Interviewer: What chemical problem does this site pose for a binder?

Designer: It mixes grease with charge. The target, 4,4'-diaponeurosporenoate glycosyltransferase from Agromyces, presents a helical surface of glycines and hydrophobic side chains bordered by arginines, and a 63-residue minibinder has to accommodate both. All structures and outcomes here are computed predictions rather than measurements, so real binding may differ.

Interviewer: The target sequence is: MGRDDDGMRGDPGTLSIVVPVRNDRDRLERLLRSIAAQSRAPDEVIVVDNGGNGDLDALARRYGFRIVTEPVVGIPAATARGLDAASSDVLARVDADSVLPRDWVAAAHDRFADPAVGAVTGWAWLPRAPRGASRVLVLGYLGGYTLLAGIGLGHRPLWGSSALVRSSLWRVVRDDFCRDDQRVHDDLDLSIHLPPGTRVLRDRRLSVGVSTRPFRDPQKLWRDAAMGVHTFVRHWPHEFPPFRWARIVRARATGGAARAPQGVAASGQPRSGGSTSSQPA

The starting binder, our first working design, is: MRRSDEEDERELERRERRLLRAFDAFFDAMDDLGAGVTLADVLRALRRYLDAMADLADFVEDR

Structure prediction before any mutation:
Amino acid sequence: MGRDDDGMRGDPGTLSIVVPVRNDRDRLERLLRSIAAQSRAPDEVIVVDNGGNGDLDALARRYGFRIVTEPVVGIPAATARGLDAASSDVLARVDADSVLPRDWVAAAHDRFADPAVGAVTGWAWLPRAPRGASRVLVLGYLGGYTLLAGIGLGHRPLWGSSALVRSSLWRVVRDDFCRDDQRVHDDLDLSIHLPPGTRVLRDRRLSVGVSTRPFRDPQKLWRDAAMGVHTFVRHWPHEFPPFRWARIVRARATGGAARAPQGVAASGQPRSGGSTSSQPA
Amino acid sequence: MRRSDEEDERELERRERRLLRAFDAFFDAMDDLGAGVTLADVLRALRRYLDAMADLADFVEDR
Repeated sequence: MGRDDDGMRGDPGTLSIVVPVRNDRDRLERLLRSIAAQSRAPDEVIVVDNGGNGDLDALARRYGFRIVTEPVVGIPAATARGLDAASSDVLARVDADSVLPRDWVAAAHDRFADPAVGAVTGWAWLPRAPRGASRVLVLGYLGGYTLLAGIGLGHRPLWGSSALVRSSLWRVVRDDFCRDDQRVHDDLDLSIHLPPGTRVLRDRRLSVGVSTRPFRDPQKLWRDAAMGVHTFVRHWPHEFPPFRWARIVRARATGGAARAPQGVAASGQPRSGGSTSSQPA
Repeated sequence: MRRSDEEDERELERRERRLLRAFDAFFDAMDDLGAGVTLADVLRALRRYLDAMADLADFVEDR
């Protein structure tokens, strides 16, 4: 008994994969196969059924995941429900239409072995990206969106198709996380609420394959950009970028005294209730 | 597939990798603003990212 306790202290511990799913059963099985093929198995897989998926029981028996139902329609509500239900030390949020590379779980454990790491994201890989000028437009849209979001945040945003946080960090931000506004991107909202001084690291090994289908729908792209703007504007009374930047720079100046995850000691005073996904899904 | 098509694909991949490195460098500079990195440094990293994107766009357009 003492040996197991000693071995768990100061190491990355366990990993949960949380998958919010709405109207996406067909793509979910491809994700589940990529999880089953991992060189290191995750400790927990939670599929949050947000509607339109039919009966998931047979898939759950075949792939070994837990089903959690979220009756409030919307990806932010489903994400929060899954993160709340997860029991691991590291919580990973991935999209139902993602494909994880073989060493994704192992890379997550390697990155979180450093106790100073609180949040990590991968990049969305587009296996069938368009060629020519369309490819440039897709890369420009994805890069531009992430760049502008980062300028608004003062740090790298979490990318919702592959976003990982410690459970202790989720406990700090969960009461401020917006669950009830479908116009909010859940990953951007999570990014906004990270305590000052939290670094979001990018790890290429955590990049995932995503569908290119949304990029053939200009109205979807416009709506996702508008949702990004809405997510920032909703938080502006307390998170206007010049003031947010000032807090972040001050936190860095006192970084030796500051602890992560911090900054939600007044959890009874919610600042905003917004969440977002920054990937076009 | 002709040799020029294979060479173009390798060159595209190199330019995309340069773009991604400049992207990461920008966020690394942002993370250190006020801790040895100035706003001018951050803006210079942003410009290098924009230049990398323009170079990629020019390469694709010349095809």

What happens with D to E at position 24, in the binder's first helix?

Designer: Predicted binding is about the same, so D24 stays. The aspartate forms salt bridges with target R156 and R202. The longer glutamate keeps both and leans against target W123 and R202, while binder D31 gains a bridge to R156. Either acid seems to serve, and the added contact brings no clear benefit.

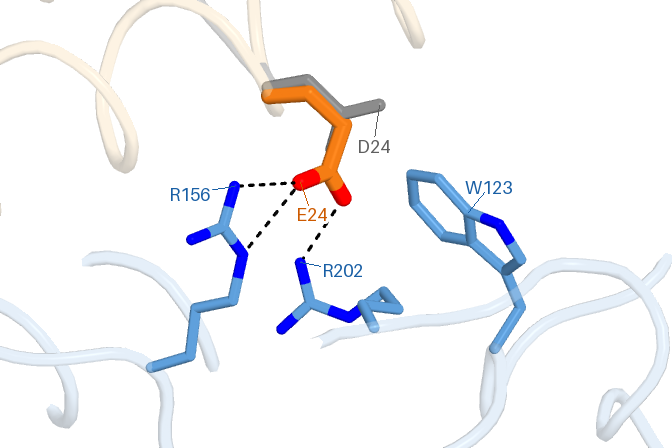
D to E at position 24, with the old side chain in gray, the new one in orange, and target W123, R156 and R202 in blue. Here and below, any dashes link polar atoms that lie close in one sampled model; some don't hold up in repeat predictions, and the text doesn't count them.

Interviewer: And E to M at position 16, in the same helix?

Designer: That mutant is predicted to bind more weakly, and it is dropped. E16 lies against target R135 and L139 and pairs its charge with the arginine. Methionine finds no lasting contact with the target. Binder D31 picks up a salt bridge to target R156, but that apparently cannot replace what is lost.

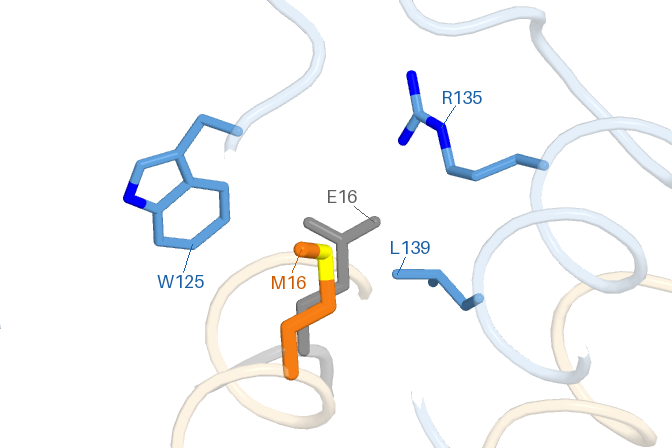
E to M at position 16, with target W125, R135 and L139.

Interviewer: What about F to R at position 23?

Designer: It underperforms in silico, so F23 remains. From the first helix, the ring covers target W123, G143 and T146. Arginine keeps only W123 and brings a positive charge close to target R202 and R204. Among other shifts, binder D24 loses its bridge to target R156. Charge repulsion and lost nonpolar contact are both plausible causes.

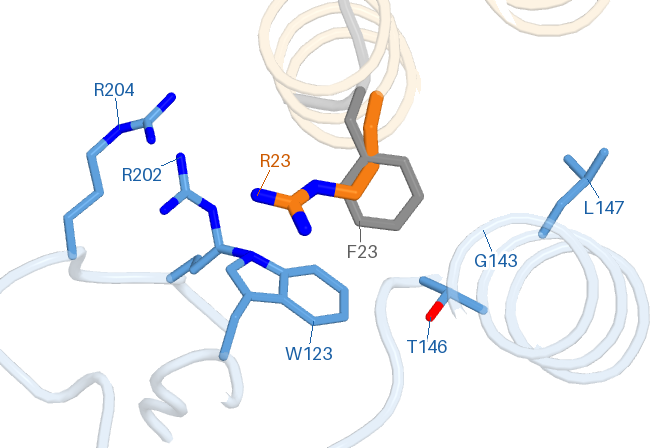
F to R at position 23, with target W123, G143, T146, L147, R202 and R204.

Interviewer: How does G to I at position 34 fare, in the loop between the binder's helices?

Designer: Predicted binding is far weaker, and the glycine stays. G34 only grazes target V249, and the mutant cannot be placed on the target with confidence, so there are no new contacts to interpret. Glycine permits backbone angles that a branched residue resists, and the loop may need that freedom, or may simply lack room.

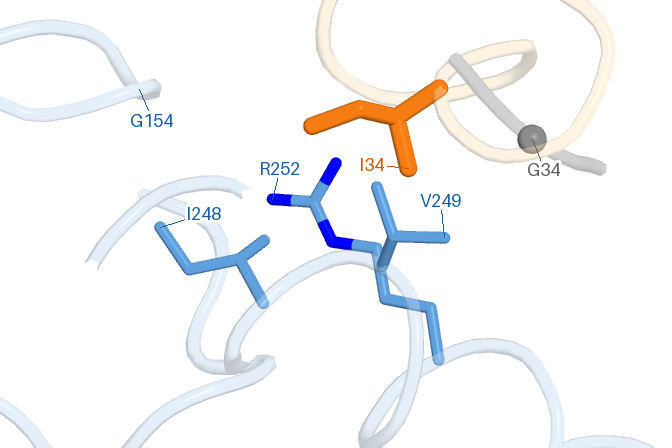
G to I at position 34, with target G154, I248, V249 and R252.

Interviewer: What does D to Y at position 24 do?

Designer: The result is expected to be a weaker binder and is set aside. Tyrosine rests against target R202 but gives up the aspartate's salt bridges to R156 and R202. Gains elsewhere, including binder M30 against target I151, do not make up the difference. Since glutamate is tolerated, negative charge seems to be what counts here.

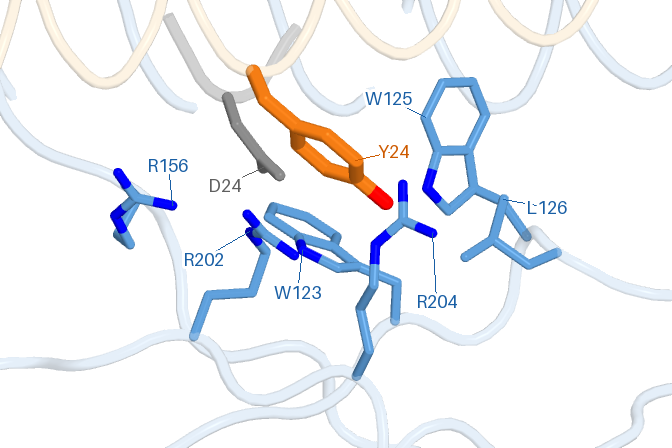
D to Y at position 24, with target residues including W123, R156, R202 and R204.

Interviewer: And E to T at position 16?

Designer: It performs about equally in silico, so the working design keeps E16. Threonine trades the salt bridge for a hydrogen bond to target R135 and no longer touches target L139. However, binder E13 now bridges to R135, and binder L19 covers L139. These replacements may explain why threonine is tolerated where methionine is not.

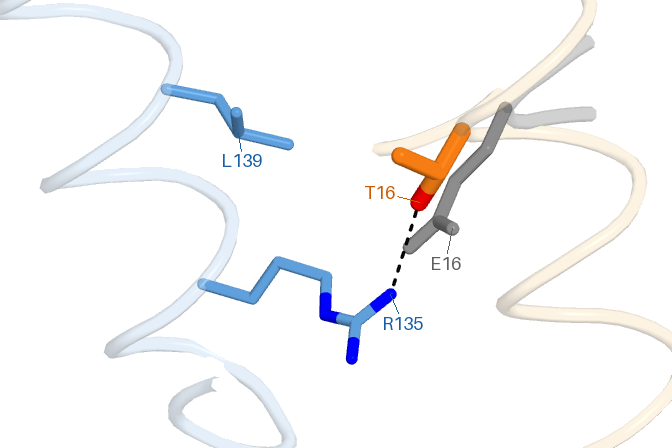
E to T at position 16, with target R135 and L139.

Interviewer: In the second helix, what comes of V to E at position 60?

Designer: Predicted binding hardly moves, and V60 is retained. Both side chains sit against target G132 and V136, so the carbon portion of glutamate may stand in for valine. Binder L33 loses contact with target V249 at no evident cost.

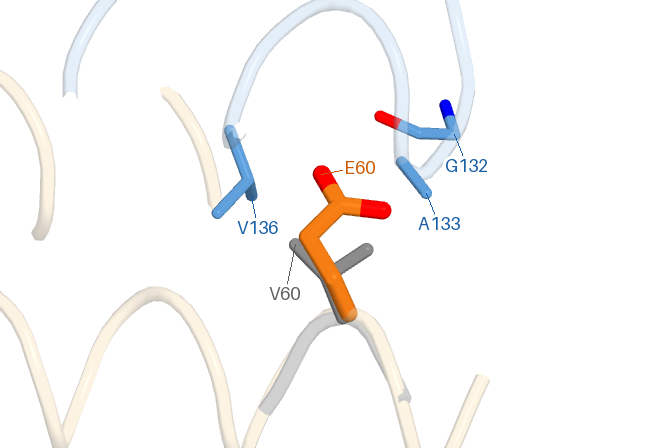
V to E at position 60, with target G132, A133 and V136.

Interviewer: What about L to F at position 12, early in the first helix?

Designer: This mutant is predicted to bind more tightly and becomes the working design. Leucine touches only target R135, whereas phenylalanine reaches R131 as well. A flat aromatic ring can lie favorably along arginine side chains, which may account for the gain, even though binder Y49 loses contact with target L147.

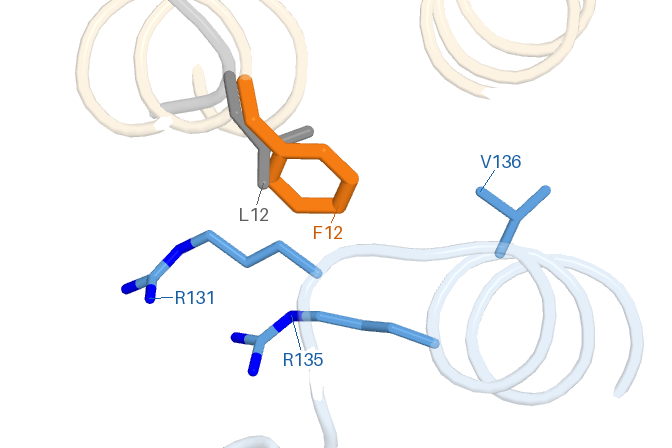
L to F at position 12, with target R131, R135 and V136.

Interviewer: With F12 in place, how does L to E at position 20 fare?

Designer: It is expected to bind about as well, and is not carried forward. L20, in the first helix, only brushes target W123, R202 and R204. Glutamate makes a salt bridge to R204, but binder R17 also ends up near that arginine. The attraction and repulsion may roughly cancel.

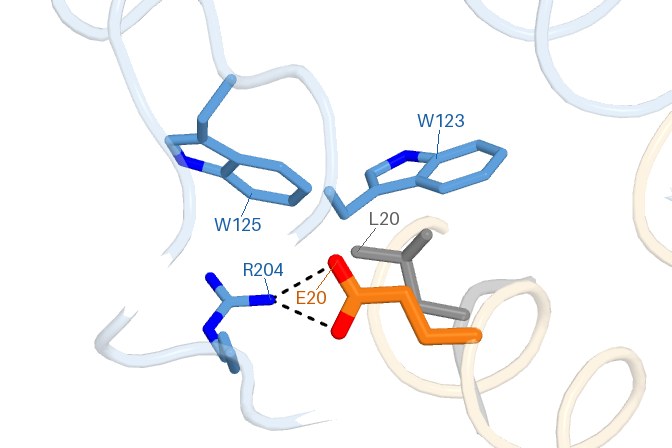
L to E at position 20, with target W123, W125 and R204.

Interviewer: What happens in the trial of F to I at position 23?

Designer: Predicted binding is essentially unchanged, so the working design stays as it is. Isoleucine holds on to target W123 but loses G143 and T146. Elsewhere, binder E9, F12 and F26 gain contacts with target R135, L139 and I151 respectively, while binder L46 leaves target L147. An aromatic ring appears dispensable at this position.

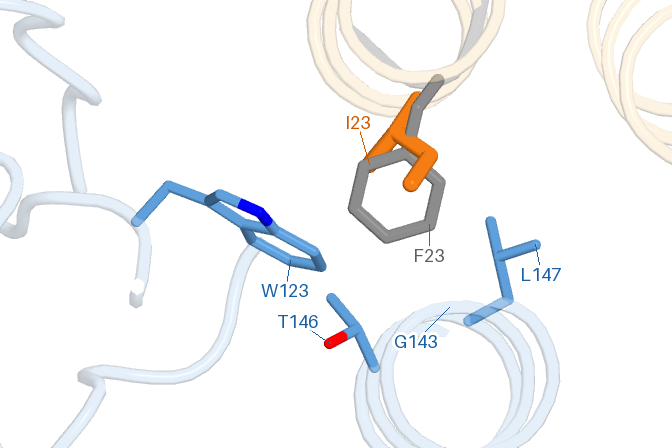
F to I at position 23, with target W123, G143, T146 and L147.

Interviewer: And R to M at position 63, the binder's C terminus?

Designer: The two designs are about level in silico, and R63 stays. Neither side chain engages the target consistently, which probably explains why removing the charge matters so little.

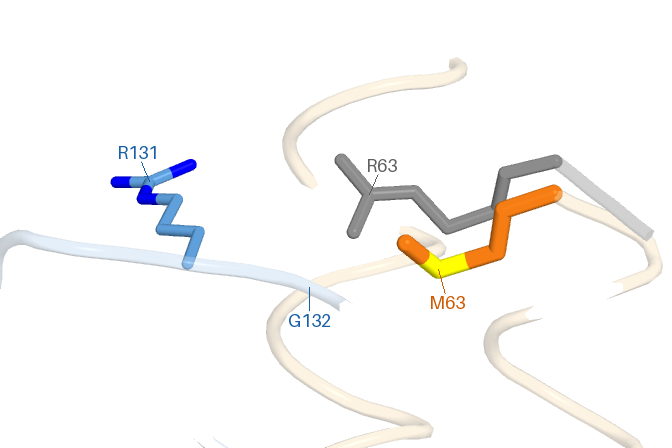
R to M at position 63, with target R131 and G132.

Interviewer: What does F to L at position 23 do?

Designer: It outperforms the working design in silico and replaces it. Leucine keeps target W123 and exchanges G143 and T146 for L147, which binder Y49 also touches again. Binder E9 gains a salt bridge to target R135, and binder F12 reaches target L139, but both of those also appear with isoleucine. The likelier explanation is therefore the fit around L147. Leucine branches farther from the backbone than isoleucine, and that shape may suit this nonpolar patch.

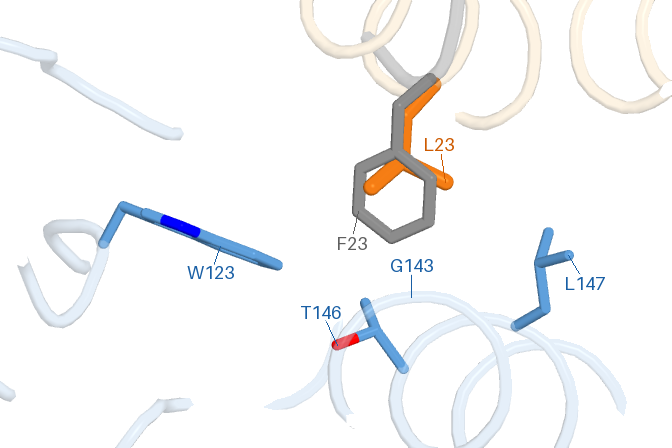
F to L at position 23, with target W123, G143, T146 and L147.

Interviewer: With F12 and L23 in place, what about M to F at position 53, in the second helix?

Designer: Predicted binding is similar, so M53 remains. Methionine lies across target V136, L139 and G140, while phenylalanine keeps V136 and G140 but misses L139. The patch seems to accept either hydrophobic residue without rewarding extra bulk.

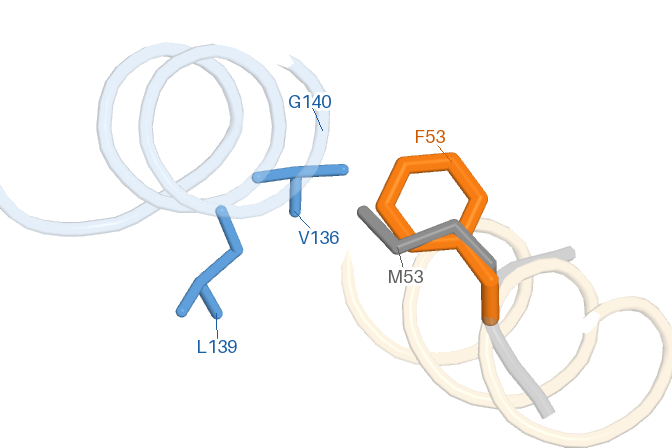
M to F at position 53, with target V136, L139 and G140.

Interviewer: And L to E at position 20, now alongside L23?

Designer: Again there is no clear change in predicted binding, and L20 stays. In this background leucine rests against target W123, and glutamate trades that for salt bridges to target R202 and R204. Binder E9 also swaps a bridge with target R131 for one with R128. Exposed ion pairs compete with water, so the new ones may only offset the lost nonpolar contact.

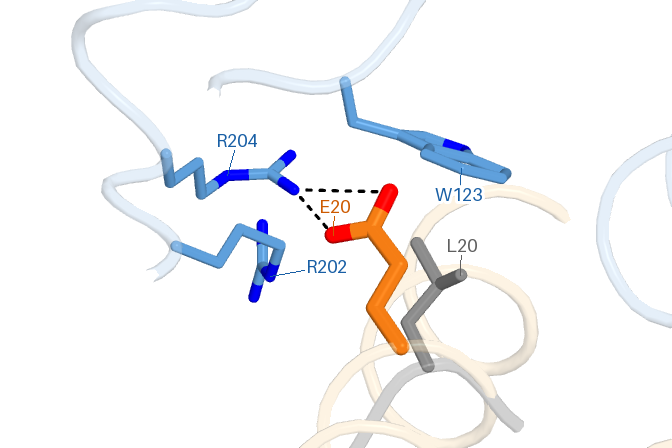
L to E at position 20, with target W123, R202 and R204.

Interviewer: Which design comes out best overall?

Designer: The one combining two mutations, L to F at position 12 and F to L at position 23. It is predicted to bind far more tightly than the start, though confidence in its modelled interface is moderate. Its sequence is: MRRSDEEDEREFERRERRLLRALDAFFDAMDDLGAGVTLADVLRALRRYLDAMADLADFVEDR

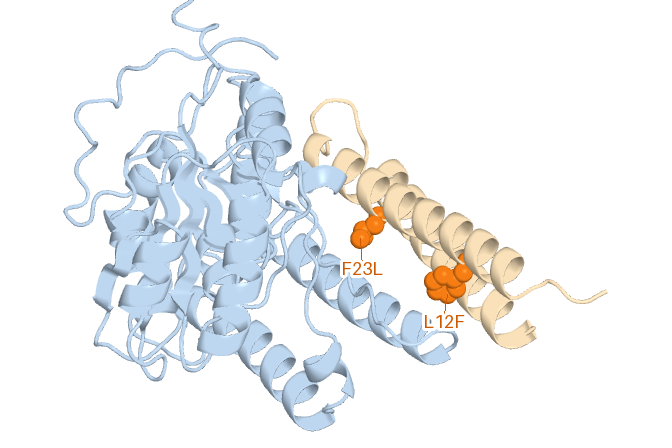
The whole final complex, with the target in pale blue, the binder in pale orange, and the changed side chains, F12 and L23, as orange spheres.

Interviewer: So what does this target want from a binder?

Designer: The predictions favor a hydrophobic face with acids placed to meet the surrounding arginines. At its center, binder L23, F26, L46 and Y49 gather around target L147, while binder F27 and M30 cover the region around target G150. Binder M53 and V60 extend the face to target V136, and binder residues 30, 31 and 33 make backbone hydrogen bonds with target R252. Most of those roles rest on modelled contacts alone.

The trials themselves favor an aromatic ring at position 12, leucine at 23, an acid at 24, and a side chain at 16 that can make a polar contact with target R135. They argue against positive charge at 23, trading the polar contacts at 16 or 24 for hydrophobic bulk, and replacing the loop glycine at 34 with a bulky, branched residue. Positions 20, 53, 60 and 63 tolerate the substitutions tried, and extra salt bridges alone do not guarantee stronger predicted binding.